The target is the cell shape determination protein CcmA from unclassified Desulfobacteraceae, possibly a single domain of it.

Target sequence: MSKKKESKNLSIIDSDLKIEGKLESKGRLVIKGTVRGSIIGETIIIAEGGNVCSDAQVASITIGGSFEGDITASNELIILSTGKCSGKASCKDLVVENGGVLNADVTW

Starting nanobody (numbered sequentially along the chain): QVQLQESGGGLVQAGGSLRLSCAASGSLFNVLRVGWYRQAPGKQRELVAAILSSGMLNYANSVKGRFTISRDNAANTVYLQMNSLKPEDTAVYYCNVLIKVGAYEFESYWGQGTQVTVSS

In silico complex, binder last:
Amino acid sequence: MSKKKESKNLSIIDSDLKIEGKLESKGRLVIKGTVRGSIIGETIIIAEGGNVCSDAQVASITIGGSFEGDITASNELIILSTGKCSGKASCKDLVVENGGVLNADVTW
Amino acid sequence: QVQLQESGGGLVQAGGSLRLSCAASGSLFNVLRVGWYRQAPGKQRELVAAILSSGMLNYANSVKGRFTISRDNAANTVYLQMNSLKPEDTAVYYCNVLIKVGAYEFESYWGQGTQVTVSS
Repeated sequence: MSKKKESKNLSIIDSDLKIEGKLESKGRLVIKGTVRGSIIGETIIIAEGGNVCSDAQVASITIGGSFEGDITASNELIILSTGKCSGKASCKDLVVENGGVLNADVTW
Repeated sequence: QVQLQESGGGLVQAGGSLRLSCAASGSLFNVLRVGWYRQAPGKQRELVAAILSSGMLNYANSVKGRFTISRDNAANTVYLQMNSLKPEDTAVYYCNVLIKVGAYEFESYWGQGTQVTVSS
């Protein structure tokens, strides 16, 4: 059994954007830039080069860049080979690709 | 596309053992996680054991010391050895593979499941 890719909207915070505040997304959000504050979302991707310092409440989050703060992921937390995650994390499933860095207190 | 076929389930008395197998067909490139999940009636599907691409093994607390996950790459097969089985281990057991298909794109493949029933 395989799941189709979510067909909801795609939002992109490109590399030259710096955002401080509250982000809420119901679709797929790709962060290549800098975000500080809070995130409530569904599918969050921190691309390589992305820099996020926040409290995040999400369904799934993939970290290819840098994250610091608190994550509550109701589904998956995935840390890619280029990813770095610090702080606290709560998730149902954890994936750390070889080379990924996880310096977080993790509960699941 | 990957297809997964579980086998080895059945009825066993408490304290007994079973070995589940998950044979994979198709290409298994860029696998991030391969593992076993279970779902008892009226409950959410939960992780039992997984092998991550880093080599790390992850077990649910309820099965640590009793269950062992392993894989045979030559046979393209993942195993779950279940010892000291308890009635609360009764569930449908599913094999799952998570594959990276792009830089930030993943596909998850599930088997059809195999029933494990542990009687007291």

All structures and binding effects here are predictions, and no binder was made or assayed.

## Step 1: R33->D

Binder R33, in CDR1, formed salt bridges with target E76 and D93 and lay against V95. With aspartate there, predicted affinity fell sharply and the mutation was dropped. No reliable complex emerged, probably because a negative charge now faced two acidic residues.

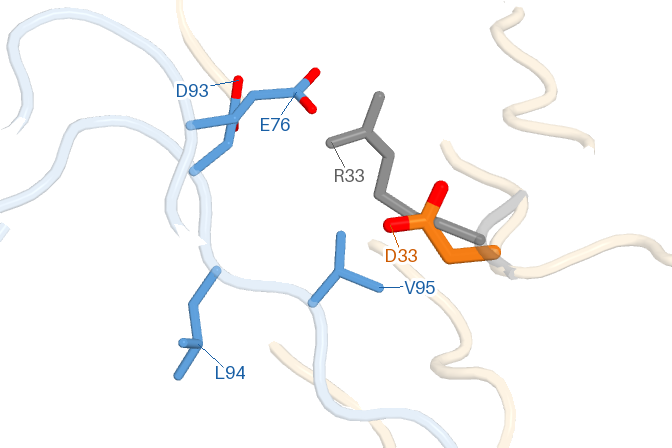
R33->D on the earlier pose near target E76, D93 and V95, with the old side chain gray, the new one orange and the target blue. The close-ups each come from a single predicted structure, whose polar contacts are dashed; the text counts only contacts that most of the models share.

## Step 2: L52->N

Binder L52, in CDR2, only grazed target L94, V95 and V96. The asparagine variant ranked far higher and became the best design so far. N52 hydrogen-bonded to the target's V96 backbone, while binder M56 gained packing on V96 and binder L98 on V95. A small amide likely suited this strand because it could pair with exposed backbone, which leucine's side chain cannot.

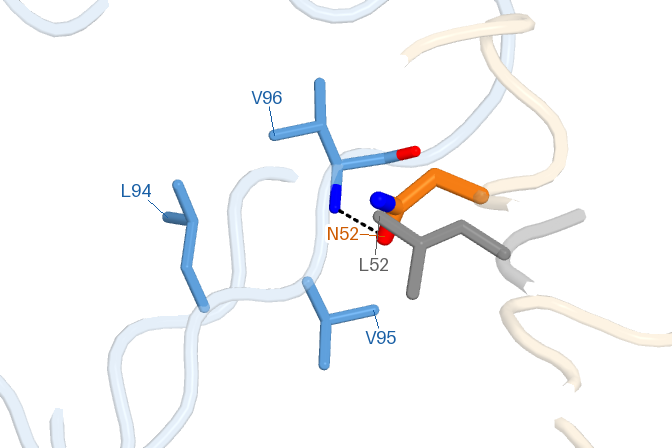
L52->N beside target L94, V95 and V96.

## Step 3: R33->L and N52->L

Binder R33 paired with target D93 and touched V95, while binder N52 bonded to the V96 backbone. The double mutant was expected to be a much weaker binder and was discarded. Its placement was uncertain. Both leucines removed polar groups, and their effects could not be separated.

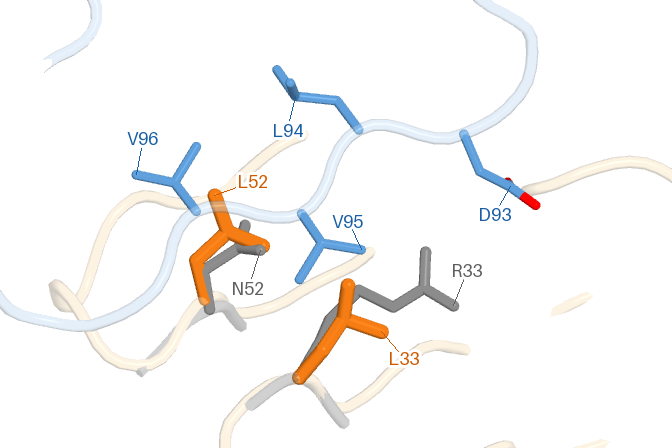
R33->L and N52->L on the earlier pose, near target D93 to V96.

## Step 4: S54->L

Binder S54, in CDR2, lay against target V96 and hydrogen-bonded to its backbone, partly through its own main chain. Leucine ranked far lower, so serine stayed. L54 kept only the packing. Binder S53 gained a bond to the V96 backbone, but binder N52 and M56 lost their contacts with V96, suggesting that the larger side chain had displaced the loop.

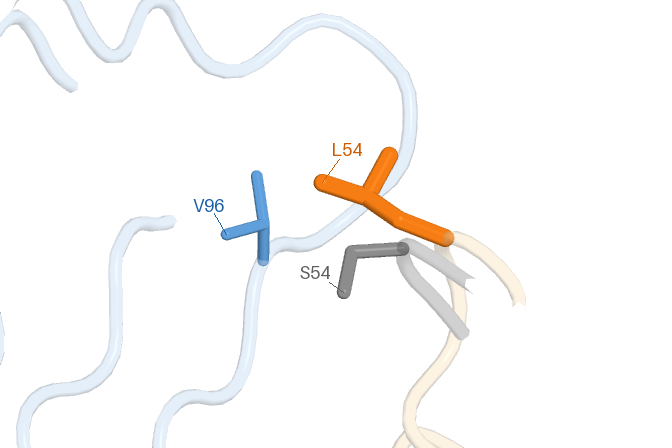
S54->L at target V96, with the old binder laid onto the new pose.

## Step 5: N52->W and M56->I

In CDR2, N52 bonded to the target's V96 backbone and M56 rested on target L94 and V96. Predicted affinity fell steeply, and neither mutation was kept. The complex could not be modelled reliably. Tryptophan may have crowded the strand, although the branched isoleucine could also have contributed.

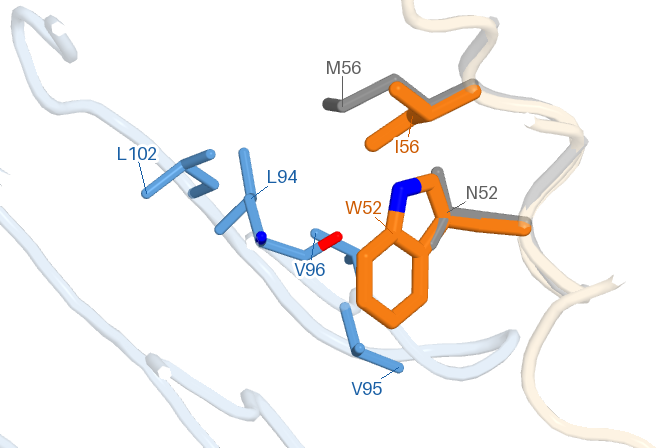
N52->W and M56->I on the earlier pose, near target L94 to V96 and L102.

## Step 6: N58->I

Binder N58, in CDR2, made marginal contact with target L94 and W108. The variant ranked about level with the best design so far and was not adopted. I58 packed against both residues and binder N52 gained contact with target V95, yet these additions brought no clear benefit.

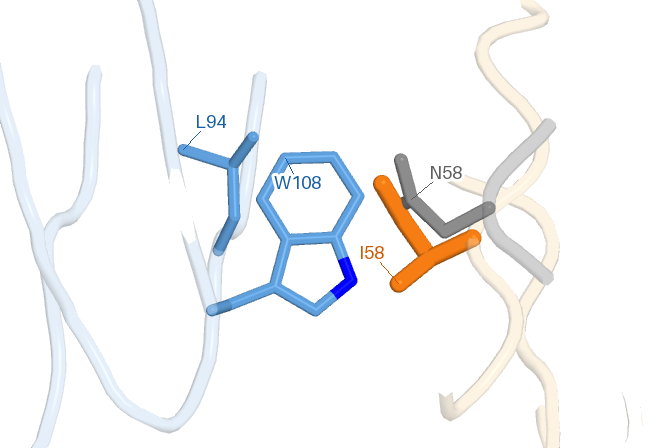
N58->I beside target L94 and W108.

## Step 7: E105->D

Binder E105, in CDR3, formed a salt bridge with target R28. Predicted affinity was essentially unchanged, and glutamate was retained. D105 preserved the bridge, so either acid apparently could reach.

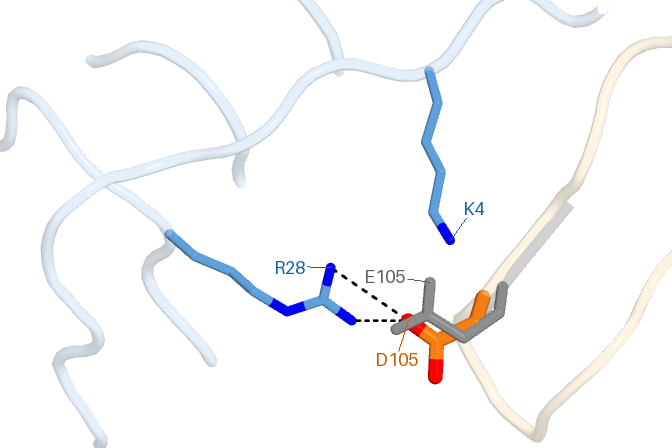
E105->D with target K4 and R28.

## Step 8: N52->V and V101->G

Binder N52 bonded to the target's V96 backbone, whereas V101 in CDR3 had no persistent target contact. This pair ranked far lower and was set aside. No dependable binding mode was found. Valine lacks the bonding amide and glycine may have loosened CDR3, so either could have been responsible.

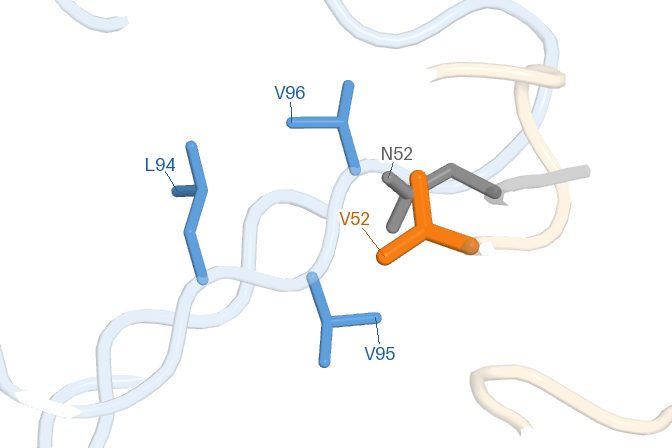
N52->V beside target L94, V95 and V96.

## Step 9: L32->S

Binder L32, in CDR1, rested against target V95 and E97. A much weaker binder was expected with serine, and leucine remained. The variant had no well-defined position on the target, plausibly because serine was too small and polar to cover V95.

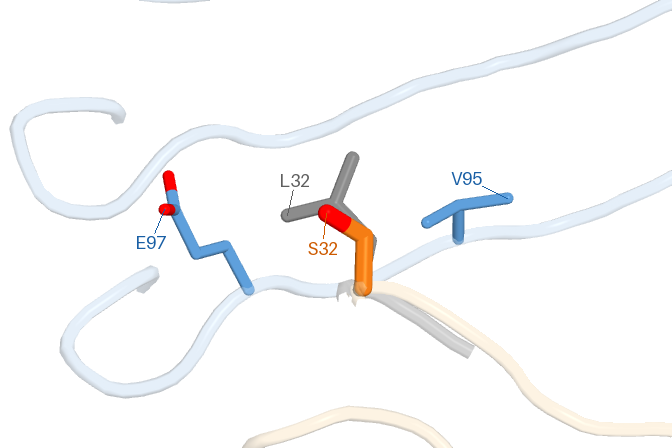
L32->S on the earlier pose, near target V95 and E97.

## Step 10: S53->V and Y104->P

Binder S53 in CDR2 bonded to the backbone of target N98. Y104 in CDR3 covered target I45, A47 and L80 and bonded to the E48 backbone. Together the mutations lowered predicted affinity greatly and were dropped. The docking became uncertain. Both removed a hydroxyl, and proline also replaced a broad ring and may have distorted the loop.

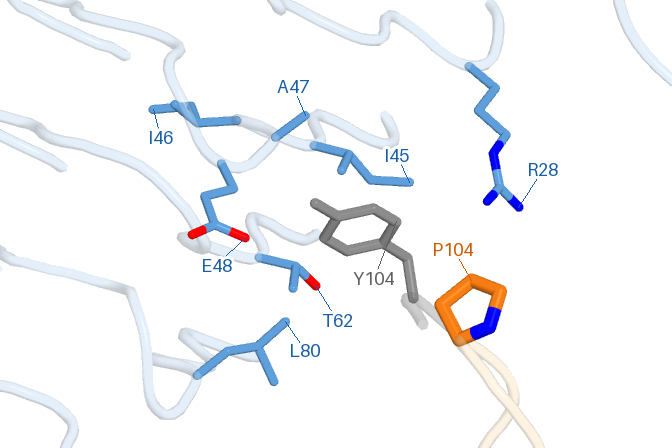
Y104->P on the earlier pose, near target I45, A47, E48 and L80.

## Step 11: A103->Y

Binder A103, in CDR3, lightly touched target L80. Tyrosine ranked lower and was not kept. Y103 merely brushed target E48, and such sparse contacts did not explain the decline.

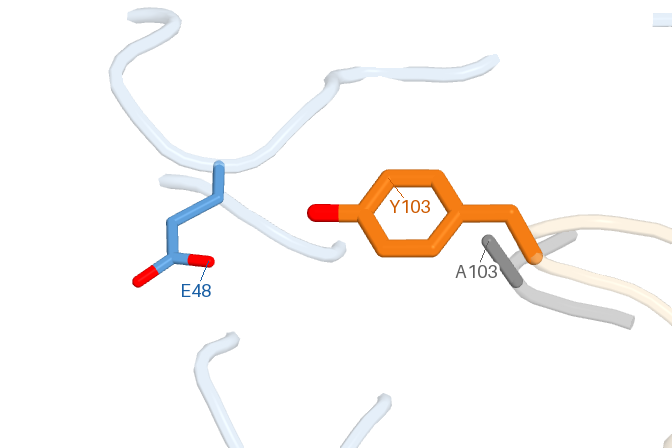
A103->Y near target E48.

## Step 12: Y59->W

Binder Y59, in CDR2, had only faint contact with target W108. The ranking hardly moved, so tyrosine stayed. W59 was equally peripheral, which probably explained the tolerance.

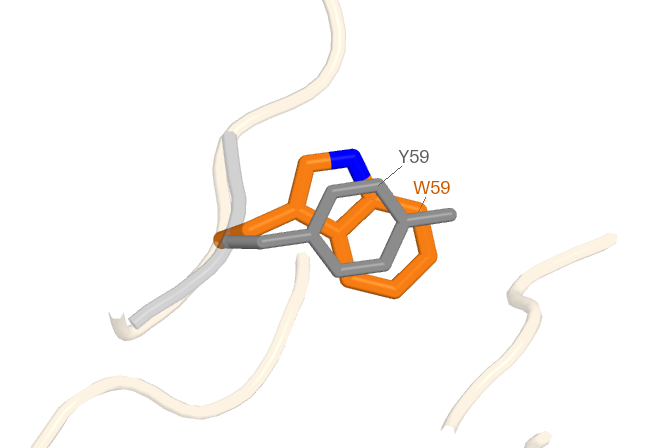
Y59->W, with no target residue close enough to be drawn.

## Step 13: S54->L and K100->A

Binder S54 bonded to the target's V96 backbone, and K100 in CDR3 formed a salt bridge with target E97. The variant was expected to be a far weaker binder and went no further. It gave no trustworthy complex. Because S54->L alone had been very damaging, the cost of removing the lysine remained unknown.

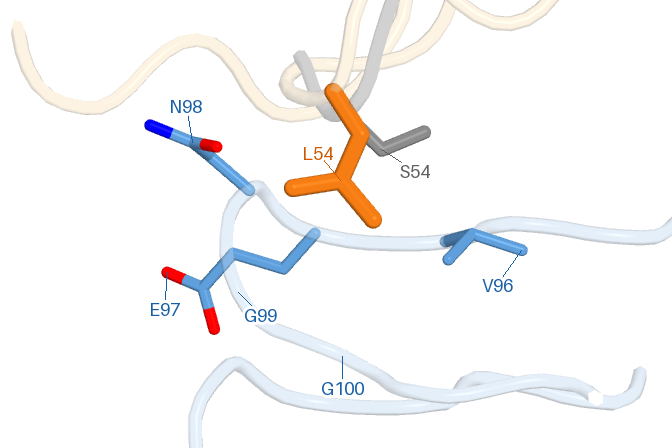
S54->L on the earlier pose, near target V96 to G100.

## Step 14: N58->L

Binder N58 still only grazed target L94 and W108. With leucine, predicted affinity rose, and this became the best design so far. L58 packed against both residues, and binder framework L47 reached W108. Binder N52 added contact with target V95 and a hydrogen bond to the L94 backbone. Since isoleucine had packed similarly without benefit, leucine's shape probably mattered as well as its hydrophobicity.

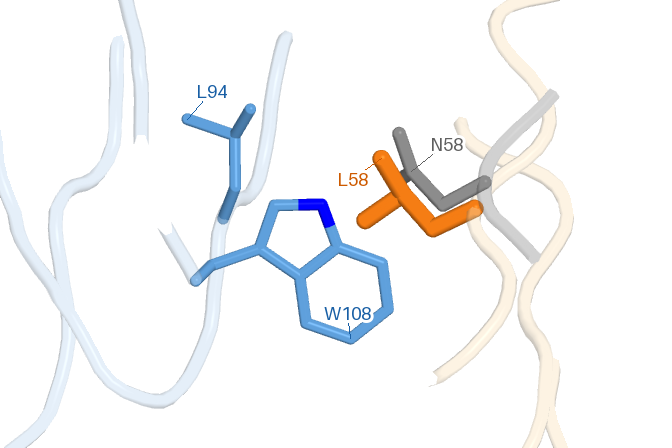
N58->L beside target L94 and W108.

## Step 15: L98->Y and F106->I

In CDR3, L98 touched target V95, and F106 lay across target T62, I78 and L80. The double mutant ranked far higher, and both mutations were carried forward. Y98 packed on target E76, D93 and V95 and hydrogen-bonded to D93, while I106 touched only I78. Binder R33 gained packing on D93 and a bond to the target's L94 backbone, and binder Y104 lost a backbone bond to target R28. Tyrosine's ring and hydroxyl plausibly suited this mixed nonpolar and acidic patch, but neither mutation was tried alone.

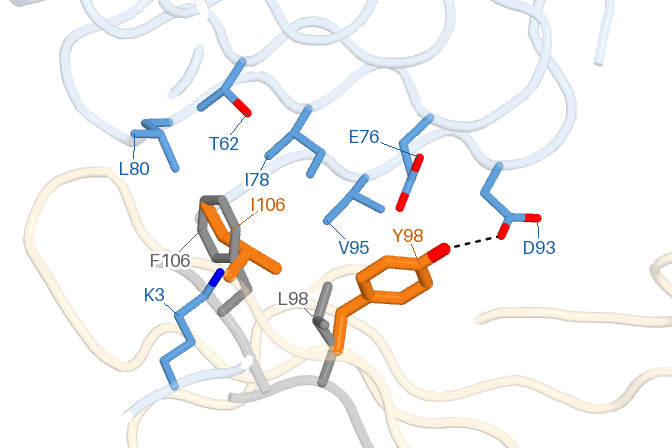
L98->Y and F106->I near target T62, E76, I78, L80, D93 and V95.

## Step 16: Y98->N

Binder Y98 spanned target E76, D93 and V95 and bonded to D93. Asparagine caused a large fall in predicted affinity, so tyrosine was retained. N98 scarcely reached V95, and binder R33 lost its packing on D93. A polar group apparently was insufficient without the ring's length and surface.

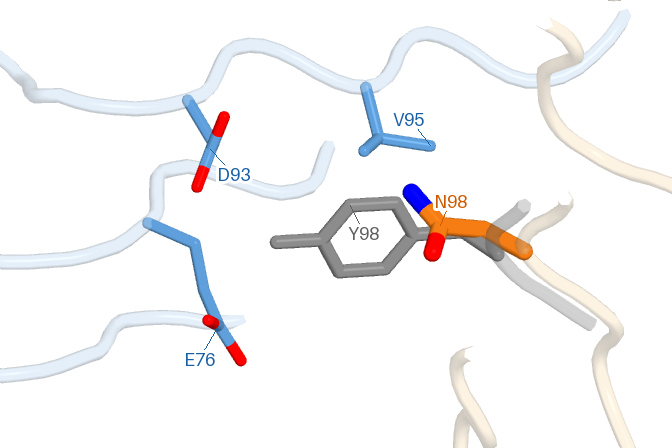
Y98->N beside target E76, D93 and V95.

## Step 17: L32->F and M56->F

Binder L32 rested on target V95 and E97, and binder M56 on V96. The variant ranked far lower and was discarded. F32 touched target I78 and V95, while F56 had no lasting contact. Binder R33 lost packing on target D93, and binder N52 lost its bond to L94 and its packing on V96. One or both rings may have pushed the binder off the strand.

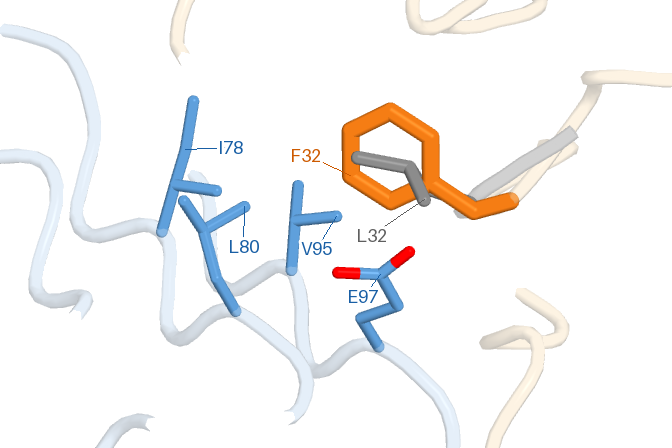
L32->F near target I78, L80, V95 and E97.

## Step 18: L32->Y and L58->I

Binder L32 contacted target V95 and E97, and binder L58 packed on W108. Predicted affinity fell heavily, and neither mutation was adopted. No reliable complex was obtained. Tyrosine may have been too bulky, but the change at 58 also gave up the previously favored leucine.

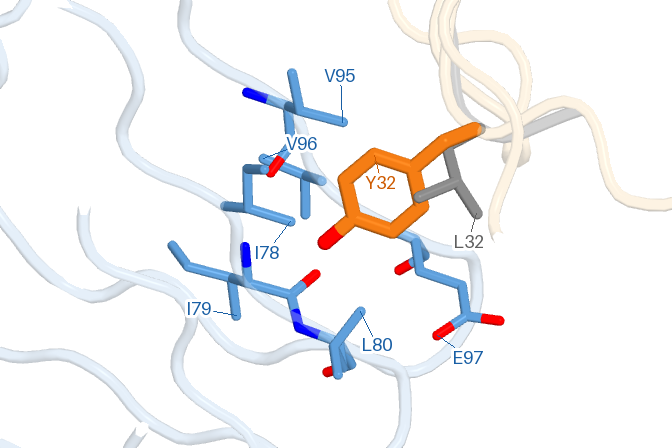
L32->Y on the earlier pose, near target I78 to L80 and V95 to E97.

## Final design

The best design came from step 15 and carried L52->N, N58->L, L98->Y and F106->I. It ranked far higher than the start, with a confidently predicted interface.

Final sequence: QVQLQESGGGLVQAGGSLRLSCAASGSLFNVLRVGWYRQAPGKQRELVAAINSSGMLLYANSVKGRFTISRDNAANTVYLQMNSLKPEDTAVYYCNVYIKVGAYEIESYWGQGTQVTVSS

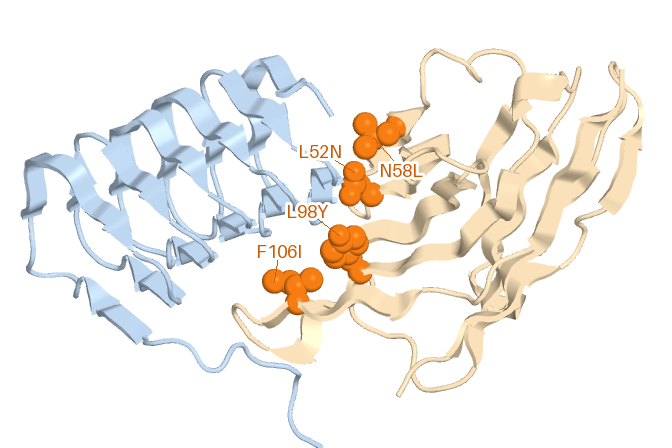
The final complex, with the target pale blue, the binder pale orange and side chains that differ from the start as orange spheres.

## What the predictions favored

The modelled interface centered on the target's D93 to E97 stretch. Its backbone favored small polar partners in CDR2, namely binder N52 and S54, with S53 bonding to target N98. Target D93 was met by a positive charge at binder R33 and by hydroxyls at Y37 and Y98, while target E97 paired with binder K100, whose individual value was untested.

Nonpolar surfaces were covered by binder L32 and Y98 at target V95, M56 at V96, and L47 and L58 at W108. Binder Y104 and I106 covered the neighboring patch of target I45, A47, I78 and L80. Aspartate at binder 105 and tryptophan at 59 were tolerated without gain.

The predictions disfavored an acid at binder 33, serine at 32, leucine at 52 or 54, asparagine at 98 and tyrosine at 103. Aromatics at 32, 52 or 56 and proline at 104 also accompanied large predicted losses, although only in double mutants.